Designing a minibinder for uroporphyrinogen-III synthase from Vagococcus

Target sequence: MLKTILYTREHSCPEVIKQQFLKKEMLIKEIPLITTVPVEWQLEEESFDWVFFTSANTVKFLDNRFDLTKYKIASIGNKTTEALLKRGLKVDFQPTHAVAECMSQEWLELNQEKKDQTIFLPNSVLARNIIPKELENHHHHVIEKHIYQTIFPEQSRKALKLVFQENRIKDVMVSSPSIWHHFYEVAKEEQVDLSQWQIYSIGPITTKAVEASNEQVFKQAEVYDMAHLYQEVMKEIE

Starting binder sequence: MFEKFSIEDRIFILLELAYLIQRNGNDPELVKLYQAFLSSIGGLSEEVERFLKEQGLDADDDFDAILF

Backbone model:
Amino acid sequence: MLKTILYTREHSCPEVIKQQFLKKEMLIKEIPLITTVPVEWQLEEESFDWVFFTSANTVKFLDNRFDLTKYKIASIGNKTTEALLKRGLKVDFQPTHAVAECMSQEWLELNQEKKDQTIFLPNSVLARNIIPKELENHHHHVIEKHIYQTIFPEQSRKALKLVFQENRIKDVMVSSPSIWHHFYEVAKEEQVDLSQWQIYSIGPITTKAVEASNEQVFKQAEVYDMAHLYQEVMKEIE
Amino acid sequence: MFEKFSIEDRIFILLELAYLIQRNGNDPELVKLYQAFLSSIGGLSEEVERFLKEQGLDADDDFDAILF
């Protein structure tokens, strides 16, 4: 039976990498331990003057229910602007620095002669309250909706439980603290002895999460990217 | 409070808080703490994003799961 390593990233492992592992007699099993999903949200039927985008994920997850060409668009920074341009949208305002304080201050300066504008602000629950607070203090109305979240996929949780119960796979690549925490959570539930596992980490931040759980990284990539993580695993096969 | 932590340690704490928030149903006290730590790094989202990329935590894969 060929040795198998868990691949835990959201996006599928490239086929060229799977073939390189197969040539070294190792299989990749894909169990994504993190994914970003839209959440259900409701919007009262209001007219907007502006839509504020504070991340590229907001651009990705704001669905087609809106004709965004009807509204003025504010983008917090270059990555968000790039995402909007790829959707064929114009950006009417972008602050000089990609931070909520600067976006609020400069937008208010641009709009200093206007009051009672309505702003739609789709974002995440983790966003700071800077934009709503500052704009509402200047007599604008901000409608904030959380439209996406990052989760541990239930299908992957079940698949990982089966991996632990079968007790044959002992190798895993982890590329973020969240991926590690989701892996560790299931391992604890299944009472797995992780000292028998070869845990490959992408870099120091992910390694720190492993060690904070009182577990040990087997190998860390020498350069902190997936290409070098794959190389680290392939060295150990030989 | 925040002064005793390096920028790197503050980012690590943000990543740990993001997981705890997800696990605890978006507990508002945890969200407040997360937002305070994020503010303490000066709202330097481009610099934080660059740092996360340098650590292999690219936005296309896990970045938004960590910060947003």

All structures and outcomes here are computational predictions, untested by experiment.

1. E16->A/Q22->K altered the binder's first helix, where E16 hydrogen-bonded to and lay against target H181, and Q22 hydrogen-bonded to target H182. The variant was predicted to reduce affinity, so the starting design remained the parent sequence. No reliable pose emerged. Disturbing the bonds to the histidines may explain this, though the mutations were not separated.

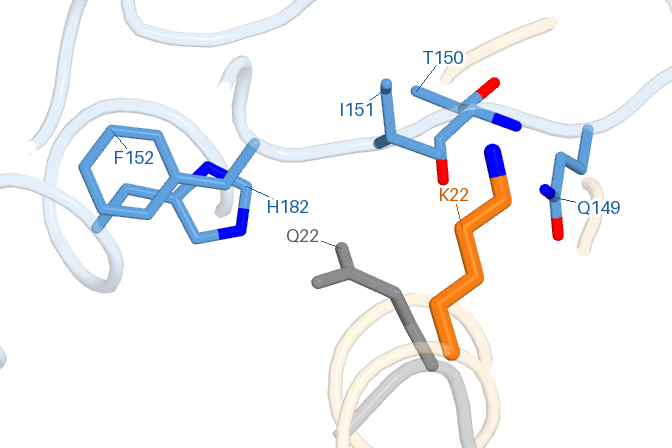
Q22->K overlaid on the parent's pose near target I151 and H182, with the old side chain gray, the new one orange and target residues blue. Only one of the repeated predictions is pictured each time, with dashes for its possible hydrogen bonds; the text follows the consensus of the predictions, so the two can differ.

2. L15->E replaced a first-helix leucine resting on target P177. My guess from the prediction was that it greatly weakened binding, and it was dropped. The binder could not be placed with confidence, probably because a carboxylate pays to shed its water and gains little from a nonpolar proline ring.

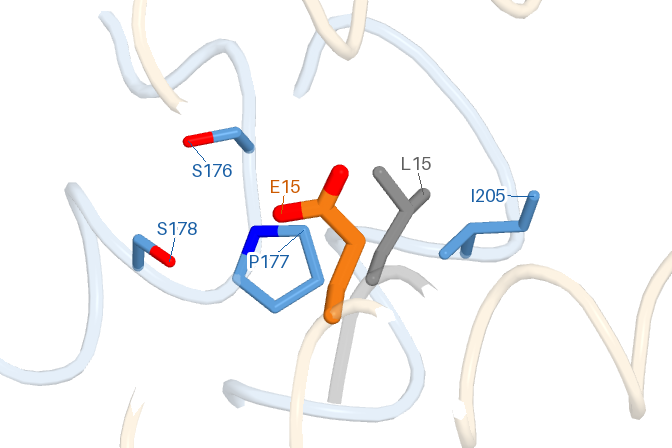
L15->E beside target S176, P177, S178 and I205.

3. Y34->V/I66->L changed a second-helix tyrosine lying against target L126 and a fourth-helix isoleucine with no consistent target contact. Our model suggested that the pair hindered recognition, and the parent stayed. The pose became uncertain. Valine may be too short to reach L126, although I66->L could also have contributed.

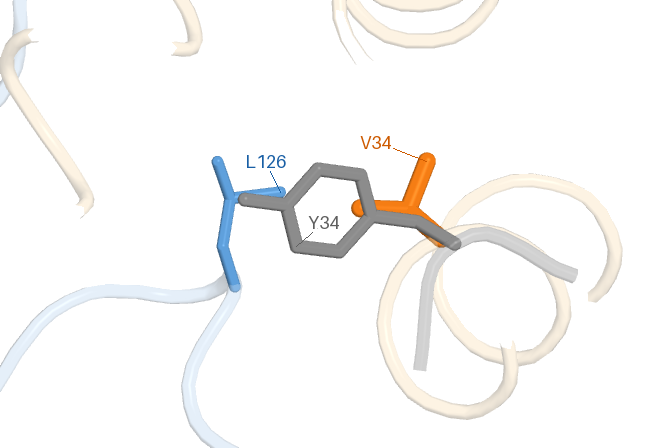
Y34->V overlaid on the parent's pose beside target L126.

4. F12->L/R23->Q changed two first-helix residues: F12 leaned on target K208 and A209, and R23 formed a salt bridge with target E185. The variant was predicted to lower affinity and was discarded. It gave no dependable pose. Losing either the ring or the charge could have been responsible.

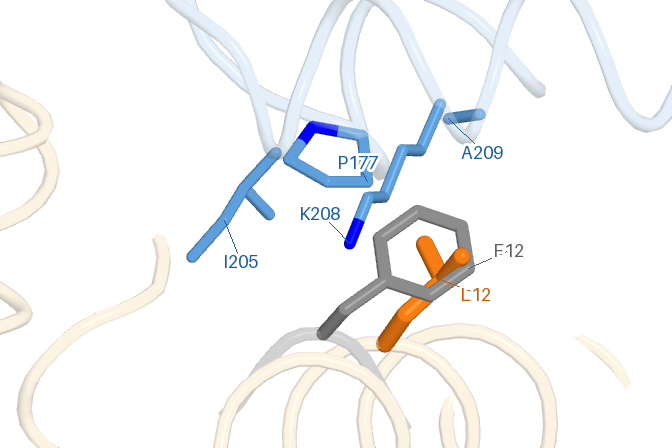
F12->L, from the double mutant, among target P177, I205, K208 and A209.

5. F12->L alone shrank the side chain touching target K208 and A209. The prediction pointed to weaker binding, and the parent was kept. Again the pose was unresolved. This mutation was thus enough to incur a penalty, perhaps because leucine covers less of the target helix than a flat ring does.

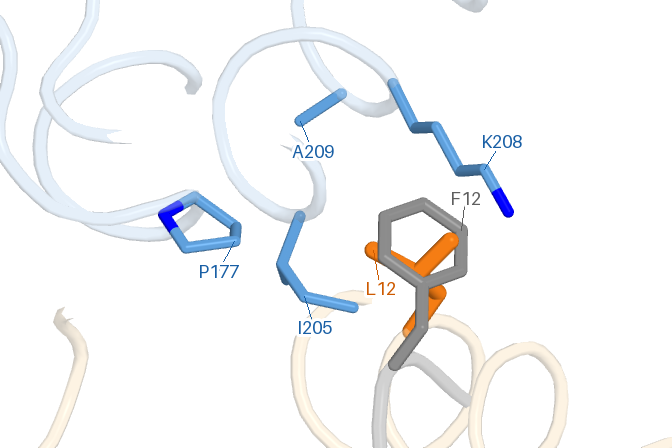
The single mutation F12->L near target P177, I205, K208 and A209.

6. D9->W replaced a first-helix aspartate that formed a salt bridge with target K208. Our model suggested enhanced recognition, and this design became the parent sequence. W9 lay against K208, while binder E8 took over the salt bridge. Binder Q55 also reached target Y224, though binder D62 lost its hydrogen bond to target S176. Lysine has a greasy stem and a charged tip, and the new arrangement probably satisfied both.

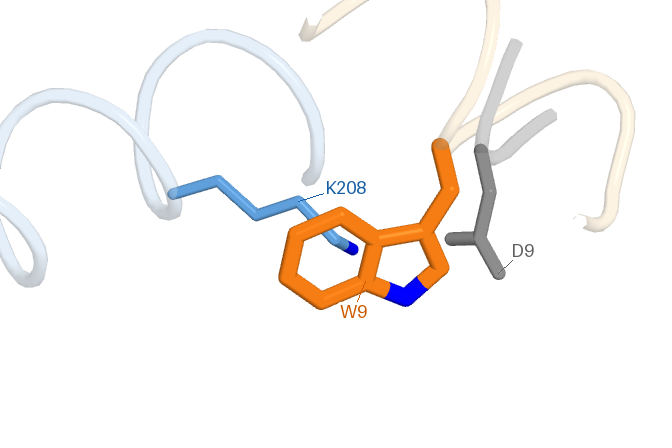
D9->W beside target K208.

7. Q35->E changed a second-helix glutamine that hydrogen-bonded to the backbone of target A127. The mutation was predicted to reduce affinity and was not kept. E35 made no lasting contact, and binder I21, V31 and Y34 lost their packing against target V125 and L126. Charged glutamate cannot donate a hydrogen bond as glutamine does, which may have loosened the hold on this loop.

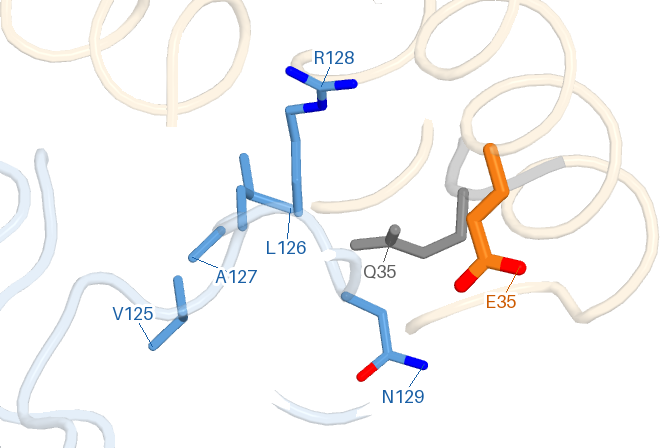
Q35->E along the target loop from V125 to N129.

8. E49->G removed a third-helix side chain with no regular target contact. My reading of the prediction was that binding hardly changed, so the parent stood. G49 likewise stayed clear of the target, suggesting that the position mattered little, although binder Q22 gained contact with target I151.

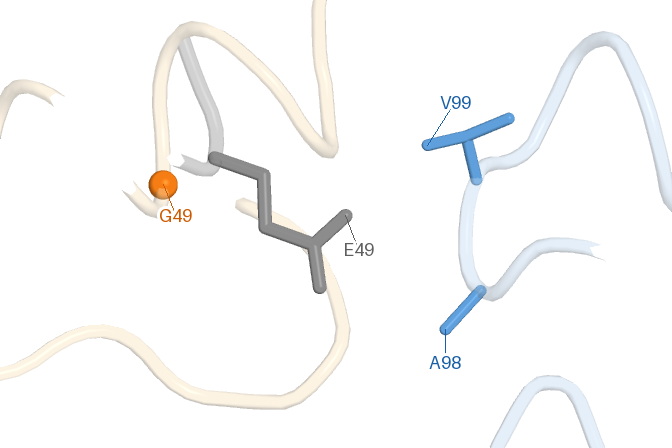
E49->G with target A98 and V99.

9. G42->D added a side chain to a binder loop whose backbone hydrogen-bonded to target R128. Our model suggested better recognition, and the mutation was carried forward. D42 formed a salt bridge with R128 but also sat near the negatively charged target E101. The attraction apparently outweighed the repulsion.

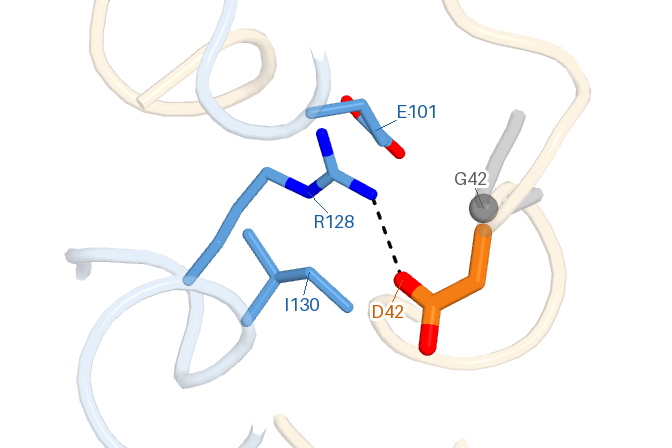
G42->D near target E101, R128 and I130.

10. Y34->A truncated the second-helix tyrosine, which in this parent both packed against target L126 and hydrogen-bonded to its backbone. A large loss of affinity was predicted, and the design was set aside. No trustworthy pose remained. Alanine, like the earlier valine, lacks both ring and hydroxyl, so this loop probably needed tyrosine's reach, its hydrogen bond or both.

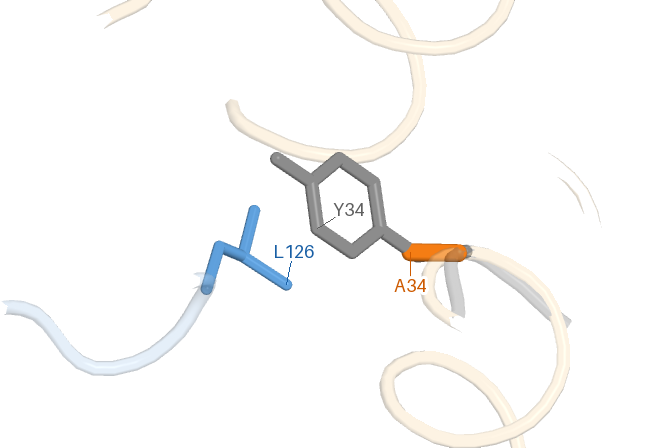
Y34->A beside target L126.

11. Q55->N/F63->Y changed a third-helix glutamine touching target P204, I205 and Y224, and a fourth-helix phenylalanine grazing target S176. My expectation from the prediction was stronger binding, and the pair entered the parent sequence. N55 retained only I205, while Y63 packed against and hydrogen-bonded to S176. Binder D60 gained a salt bridge with target R9. The added hydroxyl was a plausible contributor, but neither mutation was tested alone.

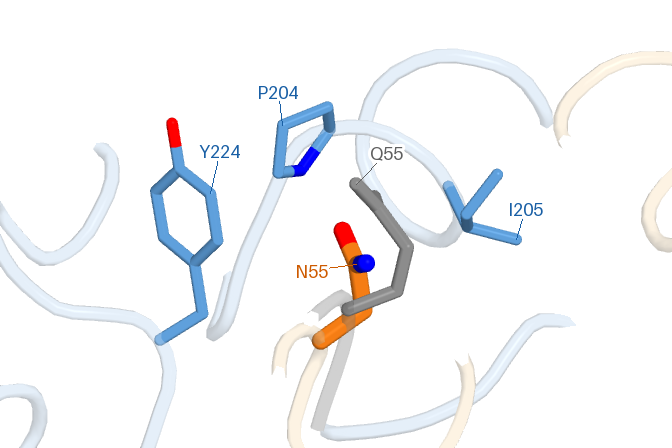
Q55->N near target P204, I205 and Y224.

12. R23->F/L57->H replaced the first-helix arginine, by then only brushing target E185, and a loop leucine nestled against target S176 and I205. Our model suggested much poorer recognition, and the parent was retained. F23 reached target T150, I151 and H182, but H57 held no stable contact. Binder Y19 gained target S178 but lost E185, and binder D64 lost its hydrogen bond to target S55. The new aromatic packing apparently could not offset these losses, which could not be assigned to one mutation.

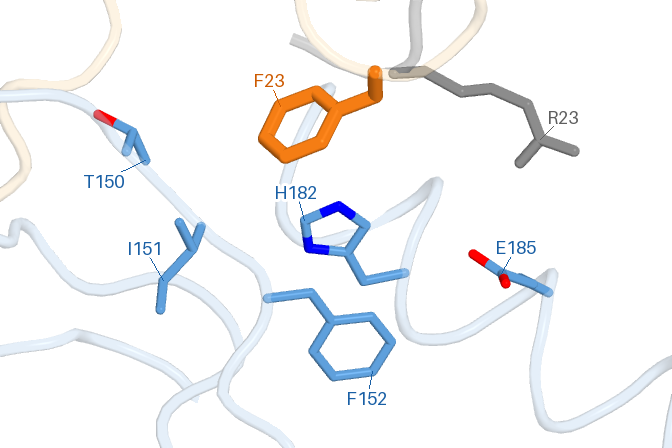
R23->F among target T150, I151, H182 and E185.

13. L67->V shortened a fourth-helix residue that only skimmed target A100 and R128. It was predicted to enhance affinity and joined the parent sequence. V67 lightly touched target V99 and R128, and binder D62 gained a hydrogen bond to target S124. The valine's own contacts did not explain the gain, which may have been indirect.

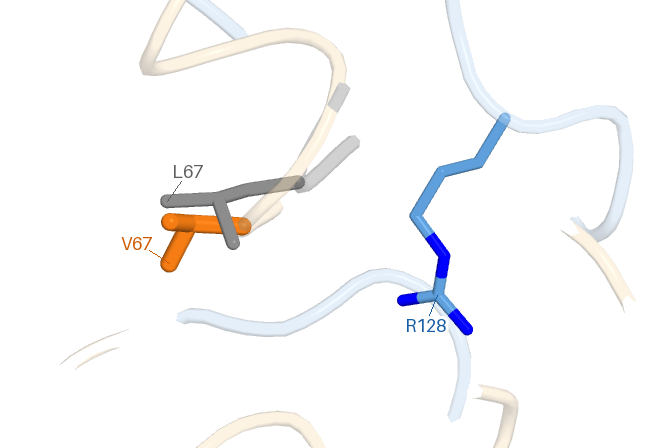
L67->V beside target R128.

14. D62->Y replaced the loop aspartate hydrogen-bonded to target S124. My guess, following the prediction, was weaker binding, and the mutation was dropped. Y62 lay against target L126 and T150, and binder D61 also reached T150, but the S124 bond and binder D60's salt bridge with target R9 disappeared. The bulky ring may have displaced the loop from its polar partners.

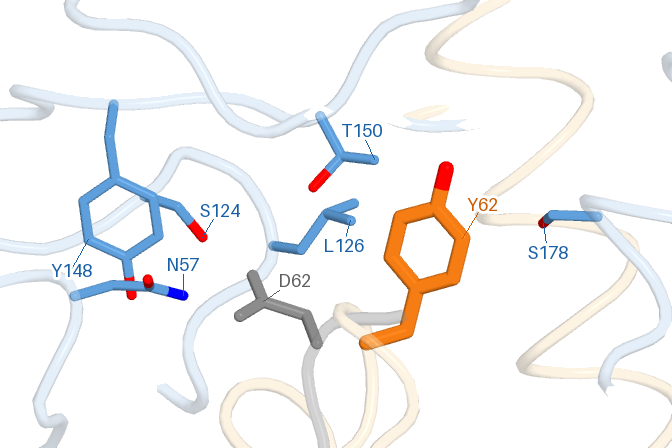
D62->Y near target S124, L126, Y148 and T150.

15. F12->Y/D64->E enlarged the first-helix ring on target K208 and A209, and the fourth-helix aspartate that touched and hydrogen-bonded to target S55. Our model suggested severely hindered recognition, so the parent was unchanged. E64 hydrogen-bonded to target S55, N57 and Y148, but Y12 kept only K208. Binder E8, W9 and Y19 lost packing with target I205, K208 and E185, respectively. Either larger side chain might have nudged the first helix out of place.

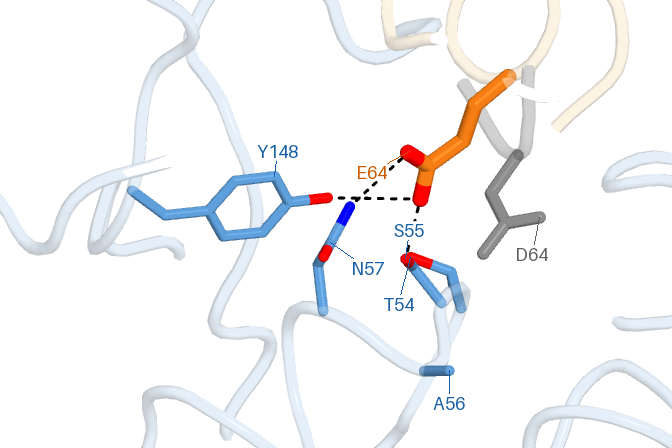
D64->E near target S55, N57 and Y148.

16. Q22->E charged the first-helix glutamine that touched target I151 and hydrogen-bonded to target H182. It was predicted to reduce affinity and was not adopted. E22 kept the H182 bond and added one to the backbone of target F152, while binder D64 bonded to target N57. However, binder Y19, D60 and D62 lost contacts with target E185, R9 and S124, respectively. These scattered losses probably outweighed the gains.

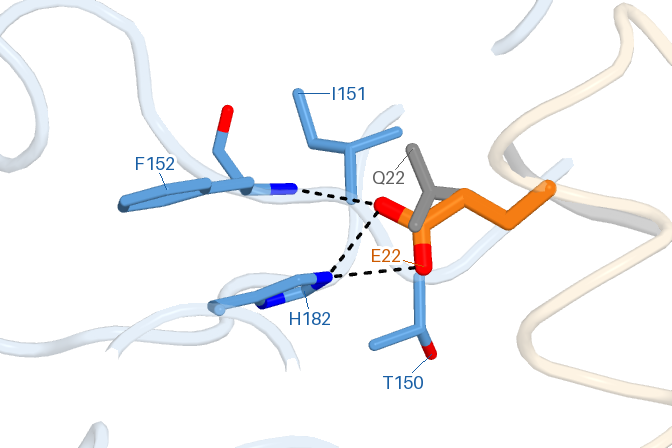
Q22->E near target I151, F152 and H182.

The best design carried D9->W/G42->D/Q55->N/F63->Y/L67->V. It had a confidently modelled interface and was predicted to bind far better than the start.

Final binder sequence: MFEKFSIEWRIFILLELAYLIQRNGNDPELVKLYQAFLSSIDGLSEEVERFLKENGLDADDDYDAIVF

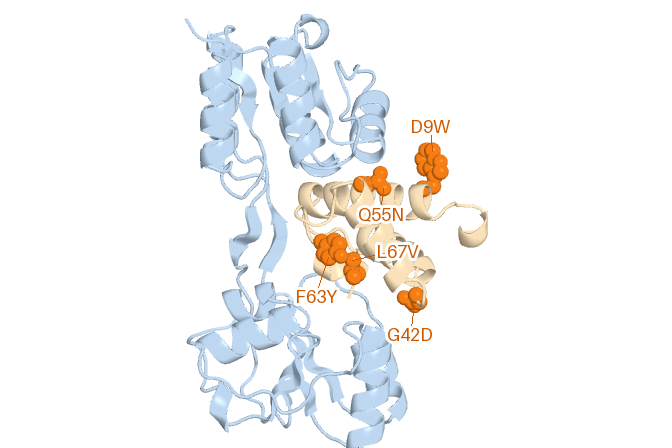
The final complex, with the target pale blue, the binder pale orange and side chains differing from the start as orange spheres.

For this target, the predictions favored a first binder helix offering W9 and F12 to target K208, with E8 supplying the opposite charge, and nonpolar L15 against target P177. Polar E16, Y19, Q22 and R23 on that helix met target H181, H182 and E185, and neutral Q22 fared better than glutamate. The target loop from V125 to R128 favored the binder's tyrosine at 34, a hydrogen-bond donor at 35 and an aspartate at 42.

Elsewhere, the preferred design set binder L57 against target S176 and I205, and short acidic residues at 60, 62 and 64 against target R9, S124 and S55. It also kept the smaller V67 and the N55/Y63 pair, supported only in combination. The predictions argued against shrinking binder F12 or Y34, placing glutamate at 15, 22 or 35, or putting a bulky ring at 62. New local contacts were a poor trade when established ones elsewhere were lost.